This site on ribonuclease P protein component 4 from Methanosarcina mazei poses a mixed chemical problem. A helical stretch sets prolines among charged side chains, while nearby loops present a tyrosine, a histidine and exposed backbone. A binder has to cover the rings without stranding the polar groups between them.

Target sequence: MPRAARKQQKNLIQNIAVQRMWRLFERAKVELPENPERSRHYVQLIRNISMRNRISIPREIKSRICKHCYSFLTPGYNARYRLNEGFVVITCEHCGKEMRYPYKKLK

Starting nanobody (VHH): QLQLVESGGGLVQAGGSLRLSCTASGSTHIMGWFRQGPGKEREFVASIYWRSGSAYYVDSVKGRFTISRDNAKNTLYLQMNSLKSEDTAVYYCAAIASRYSYKYSHWGKGTRVTVSS

Numbering runs sequentially along each chain, with no antibody scheme. Nothing here is measured: both the structures and the effects on binding are computed.

At the start, binder F34, F44, Y102, K103 and Y104 cover the helical stretch. Binder H29, Y49, R99 and S101 gather around target H94, while binder S47, Y49, S54 and Y56 meet target Y77. Each variant is compared with the template, the best design so far.

## Y49→F

For Y49→F, predicted binding is steady, and the template stays. The ring still lies against target Y77, N78 and E93, but without its hydroxyl it loses touch with H94. New hydrogen bonds from binder S52 and S54 to target E93 may compensate.

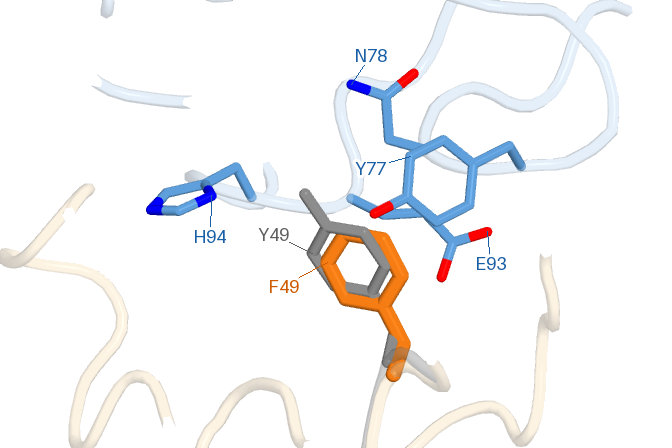
Y49→F beside target Y77, N78, E93 and H94, with the old side chain gray, the new one orange and target residues blue. Here and below, any dashes link polar atoms that lie close in one sampled model; some don't hold up in repeat predictions, and the text doesn't count them.

## Y102→W

The Y102→W variant is predicted to be far less able to bind, and is dropped. Tyrosine fits against target P36, E37, R40 and H94, with a backbone hydrogen bond to E37. With tryptophan the binder cannot be placed reliably, perhaps because the indole is too bulky here.

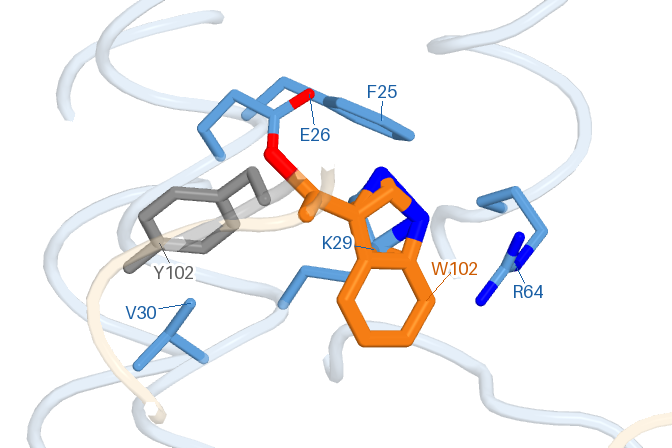
Y102→W, with the old binder overlaid on the new pose, near target F25, E26, K29, V30 and R64.

## A55→T + R99→Y

The computed outcome of A55→T + R99→Y is no real change in binding, so neither swap is kept. Binder residue 55 still grazes target G76 and Y77, and residue 99 keeps its backbone hydrogen bond to target H94. Binder Y49 loses its own bond to that histidine.

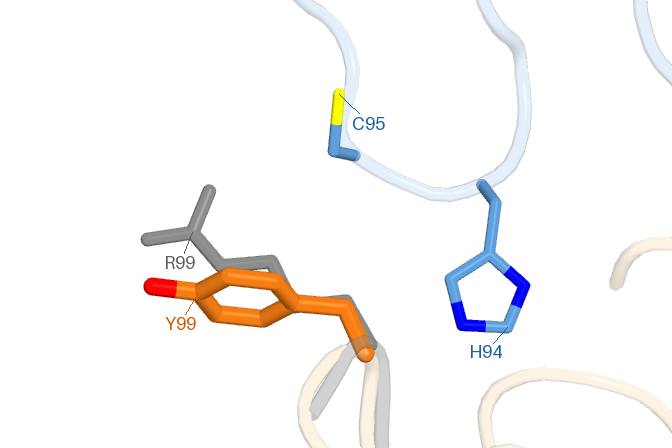
R99→Y beside target H94 and C95.

## Y56→L

For Y56→L, predicted binding is slightly higher, and L56 enters the template. Leucine rests on target P33 and Y77 as tyrosine does, so an aliphatic side chain seems sufficient to cover these rings. The unchanged contacts do not explain the small gain.

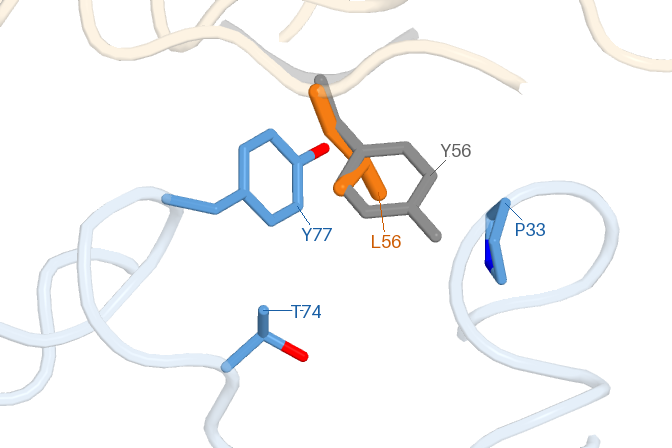
Y56→L beside target P33, T74 and Y77.

## I30→V + L56→Y

The I30→V + L56→Y variant is expected to bind about as well as the template, which stays. The shorter valine still grazes target Y77 but no longer reaches H94. The restored tyrosine covers target P33 and Y77, while binder S47 stops packing against the latter.

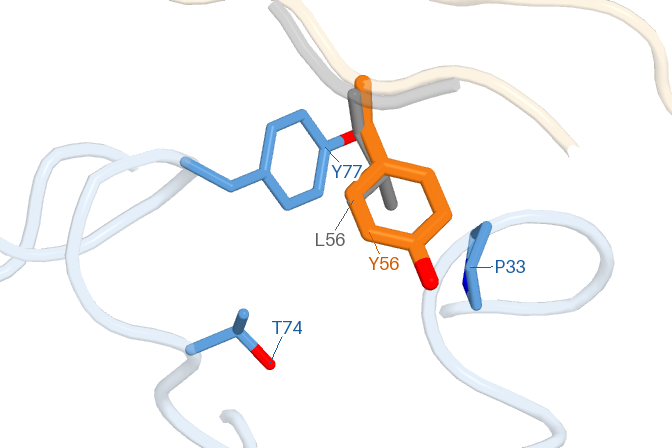
L56→Y beside target P33, T74 and Y77.

## H29→Y + L56→Y

The modelled outcome of H29→Y + L56→Y is a large loss of binding, and both are discarded. Binder Y29 keeps the histidine's contacts with target H94 and adds a hydrogen bond to the E93 backbone. However, binder S47, Y49 and Y104 lose packing against target Y77, H94 and P36, respectively. Since Y56 alone costs little, the larger ring at 29 probably unsettles the fit.

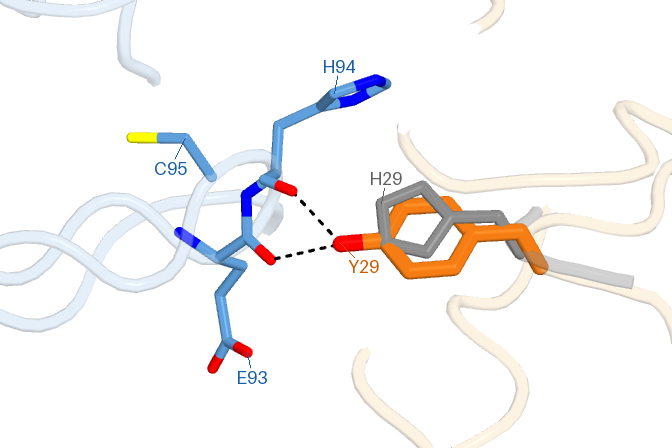
H29→Y beside target E93, H94 and C95.

## R99→N + Y102→L

For R99→N + Y102→L, predicted binding is much lower, so the template stands. Both positions keep their backbone hydrogen bonds, but leucine misses target C69, which the template's tyrosine reaches. Binder H29 trades its bond to the target H94 backbone for one to the side chain, and binder F44 and S47 lose some packing. Removing the aromatic ring may be responsible, though neither swap is isolated.

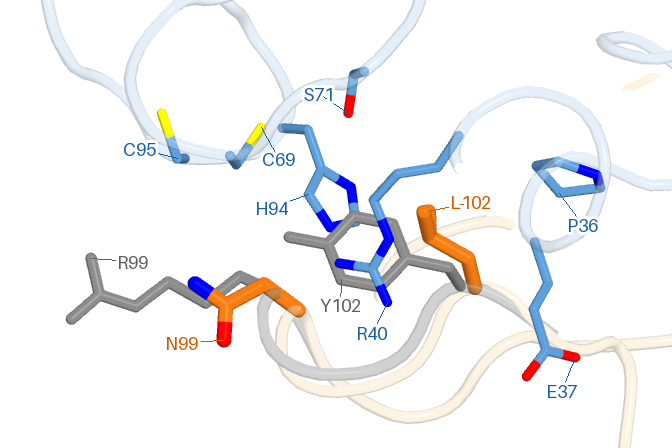
Y102→L and R99→N among target P36, E37, R40, C69 and H94.

## R99→Y

The R99→Y variant is predicted to be just as able to bind, and is not adopted. Residue 99 bonds to target H94 through its main chain, which may be why exchanging a charged side chain for an aromatic one matters so little.

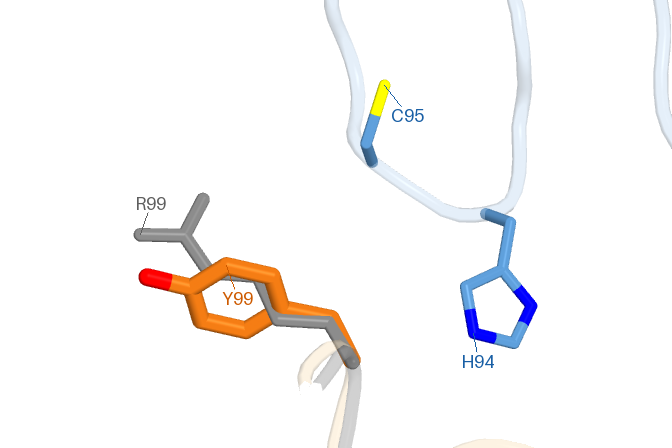
R99→Y next to target H94 and C95.

## A55→T

The computed outcome of A55→T is essentially unchanged binding, leaving the template as it is. Threonine, like alanine, only brushes target G76 and Y77. Elsewhere, binder R42 gains a salt bridge to target E34, and binder S47 loses packing against target Y77.

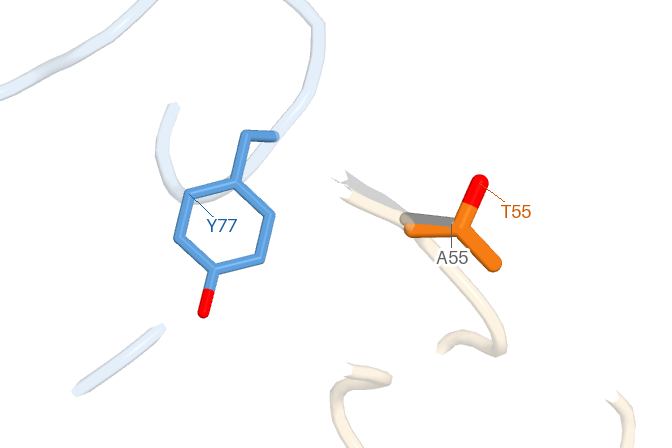
A55→T beside target Y77.

## H29→Y + Y102→Q

For H29→Y + Y102→Q, expected binding is far lower, and neither is kept. Both original rings lie against target H94, with binder Y102 also spanning the helical stretch. The variant has no dependable pose, so the loss cannot be traced to particular contacts.

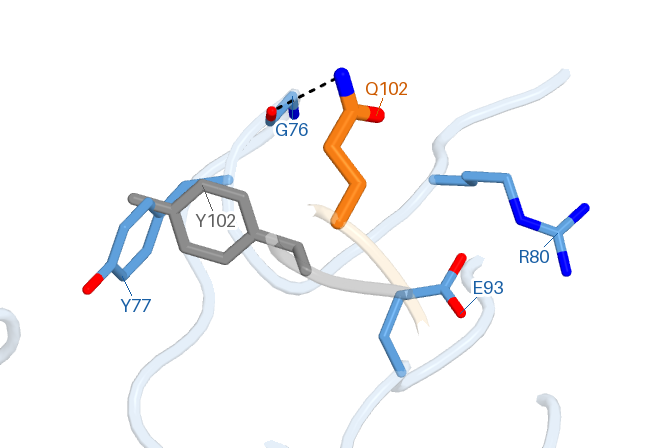
Y102→Q, with the old binder overlaid on the new pose, near target G76, Y77, R80 and E93.

## S52→R

The S52→R variant is predicted to bind much less well, and is set aside. Serine hardly reaches target E93, whereas arginine forms a salt bridge with it but also brings positive charge close to target R80. Binder H29 and Y49 lose hydrogen bonds to target H94. Repulsion and crowding plausibly outweigh the new ion pair.

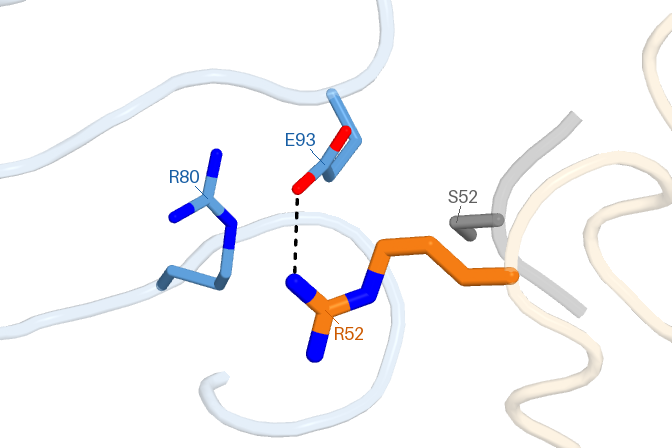
S52→R beside target R80 and E93.

## S54→G + R99→Y

The modelled outcome of S54→G + R99→Y is a gain in binding, and both join the template. Glycine gives up serine's packing against target Y77, but binder A55 now makes a backbone-to-backbone hydrogen bond with target G76, and binder S52 settles against target E93. Binder Y99 retains the bond to target H94. Because R99→Y alone is neutral, glycine is the likely cause, perhaps by letting the backbones approach.

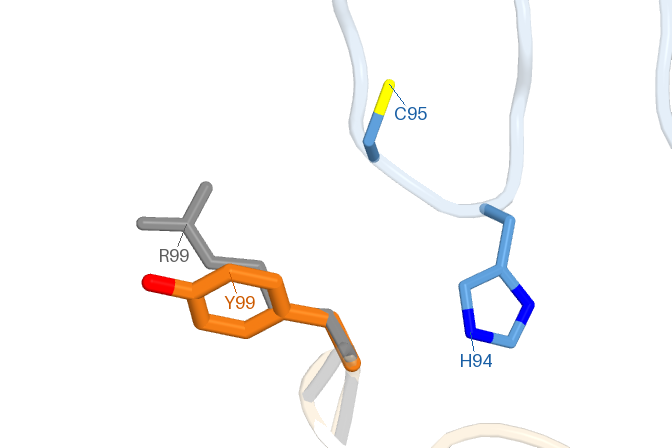
R99→Y with target H94 and C95.

## G54→F

For G54→F, predicted binding is much lower, so glycine stays. Phenylalanine spreads over target G76, Y77, N78, A79 and E93, yet binder Y49 comes off target Y77 and binder F44 loses its hold on target E34. The ring seems to gain its contacts by displacing more useful ones.

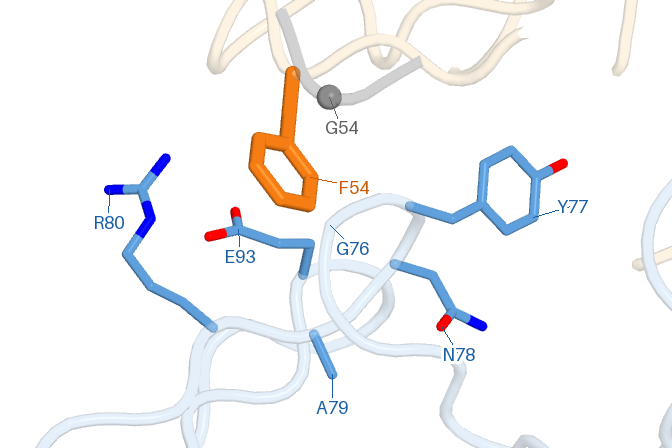
G54→F among target G76, Y77, N78, A79, R80 and E93.

## I30→V + A55→T

The I30→V + A55→T variant is expected to be better able to bind, and becomes the template. Threonine preserves the backbone bond to target G76, and valine sheds a marginal contact with target H94. Binder Y102 gains packing against target C69 and loses it against P36. These small shifts do not reveal which swap helps.

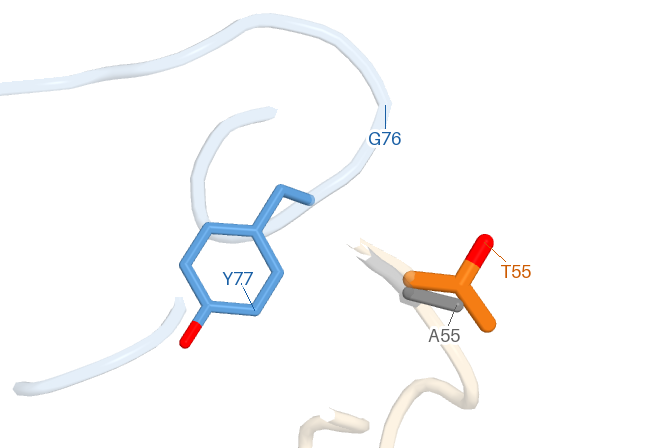
A55→T beside target G76 and Y77.

## T55→Y + S98→Y

The computed outcome of T55→Y + S98→Y is a large loss of binding, and the pair is dropped. In the template, T55 bonds to the backbone of target G76, and binder S98 skims target H94. With both tyrosines, no reliable pose emerges. One or both positions may lack room for a ring.

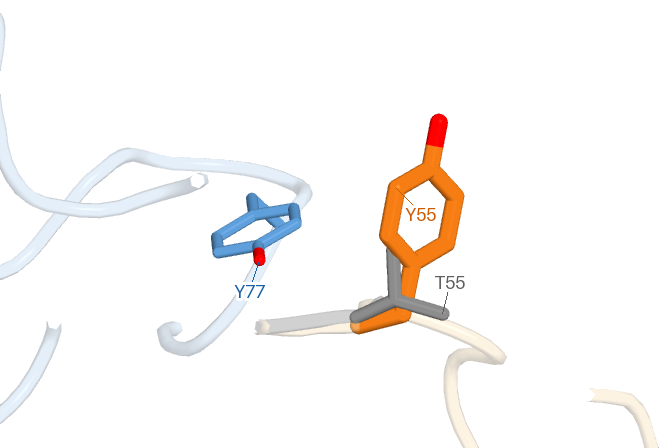
T55→Y, with the old binder overlaid on the new pose, near target Y77.

## Y102→S + Y104→V

For Y102→S + Y104→V, predicted binding is far lower, and the template is unchanged. Binder Y102 covers target E37, R40, C69 and H94, while binder Y104 covers target P36. The smaller replacements leave the binder's placement uncertain, probably because too much packing surface is gone.

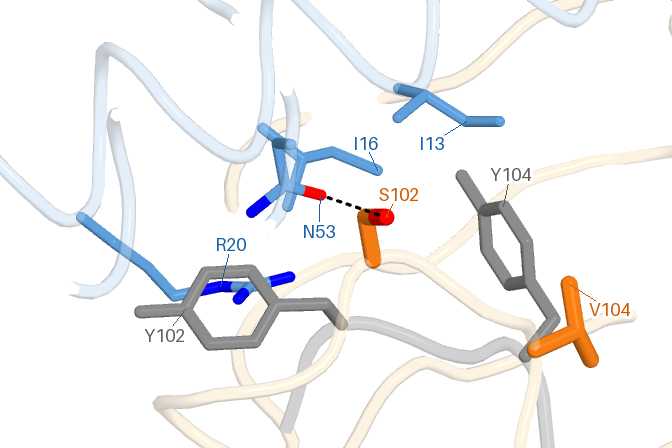
Y102→S and Y104→V, with the old binder overlaid on the new pose, near target I13, I16, R20 and N53.

## T55→A

The T55→A variant is predicted to bind about equally well, so T55 remains. Alanine makes the same backbone bond to target G76. This points to V30 as a contributor to the earlier paired gain, though its contacts do not say why, and it gives no gain alongside L56→Y.

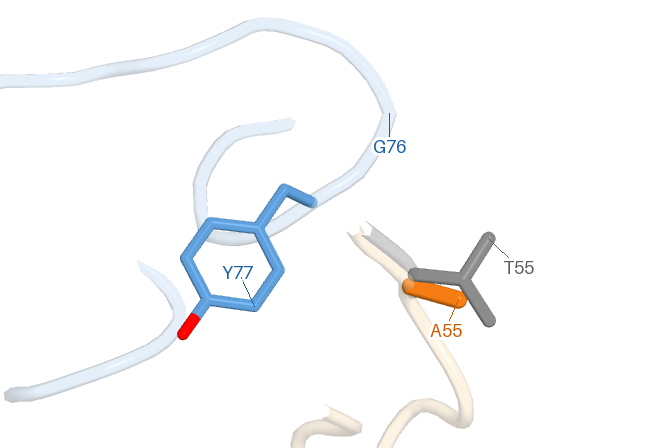
T55→A beside target G76 and Y77.

## What this target wants

The best design carries I30→V + S54→G + A55→T + Y56→L + R99→Y. It is predicted to bind far better than the start, with a confidently modelled interface.

Final sequence: QLQLVESGGGLVQAGGSLRLSCTASGSTHVMGWFRQGPGKEREFVASIYWRSGGTLYVDSVKGRFTISRDNAKNTLYLQMNSLKSEDTAVYYCAAIASYYSYKYSHWGKGTRVTVSS

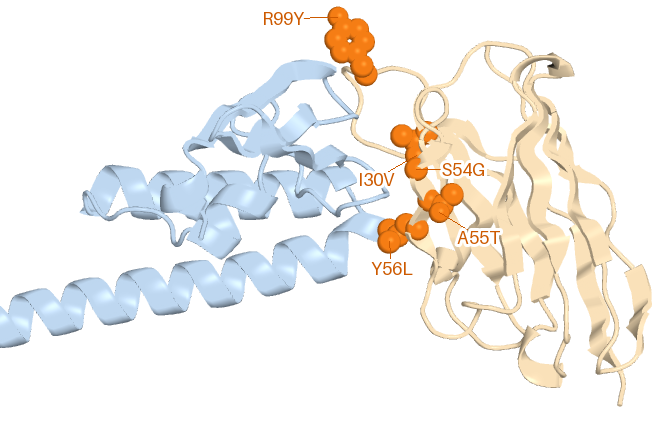
The final complex, with the target pale blue, the binder pale orange and side chains that differ from the start as orange spheres.

The predictions favor aromatic cover for the target's helical stretch: binder F34 and F44 around target P33 and E34, binder Y104 on target P36, and binder Y102 bridging to target H94. Every variant replacing Y102 fares far worse, although only tryptophan is tested alone. Against the target's loops, they favor histidine at binder position 29, an aromatic ring at 49, a small residue at 52, glycine at 54 and, slightly, leucine at 56. Binder positions 55, 99 and 101 bond through their backbones, with alanine or threonine acceptable at 55 and arginine or tyrosine at 99.

They disfavor arginine at binder position 52, beside target R80, a bulky ring at 54, tyrosines at 55 and 98 together, and probably tyrosine at 29. Extra local contacts appear to be a poor trade when they disturb the fit around target Y77 and H94.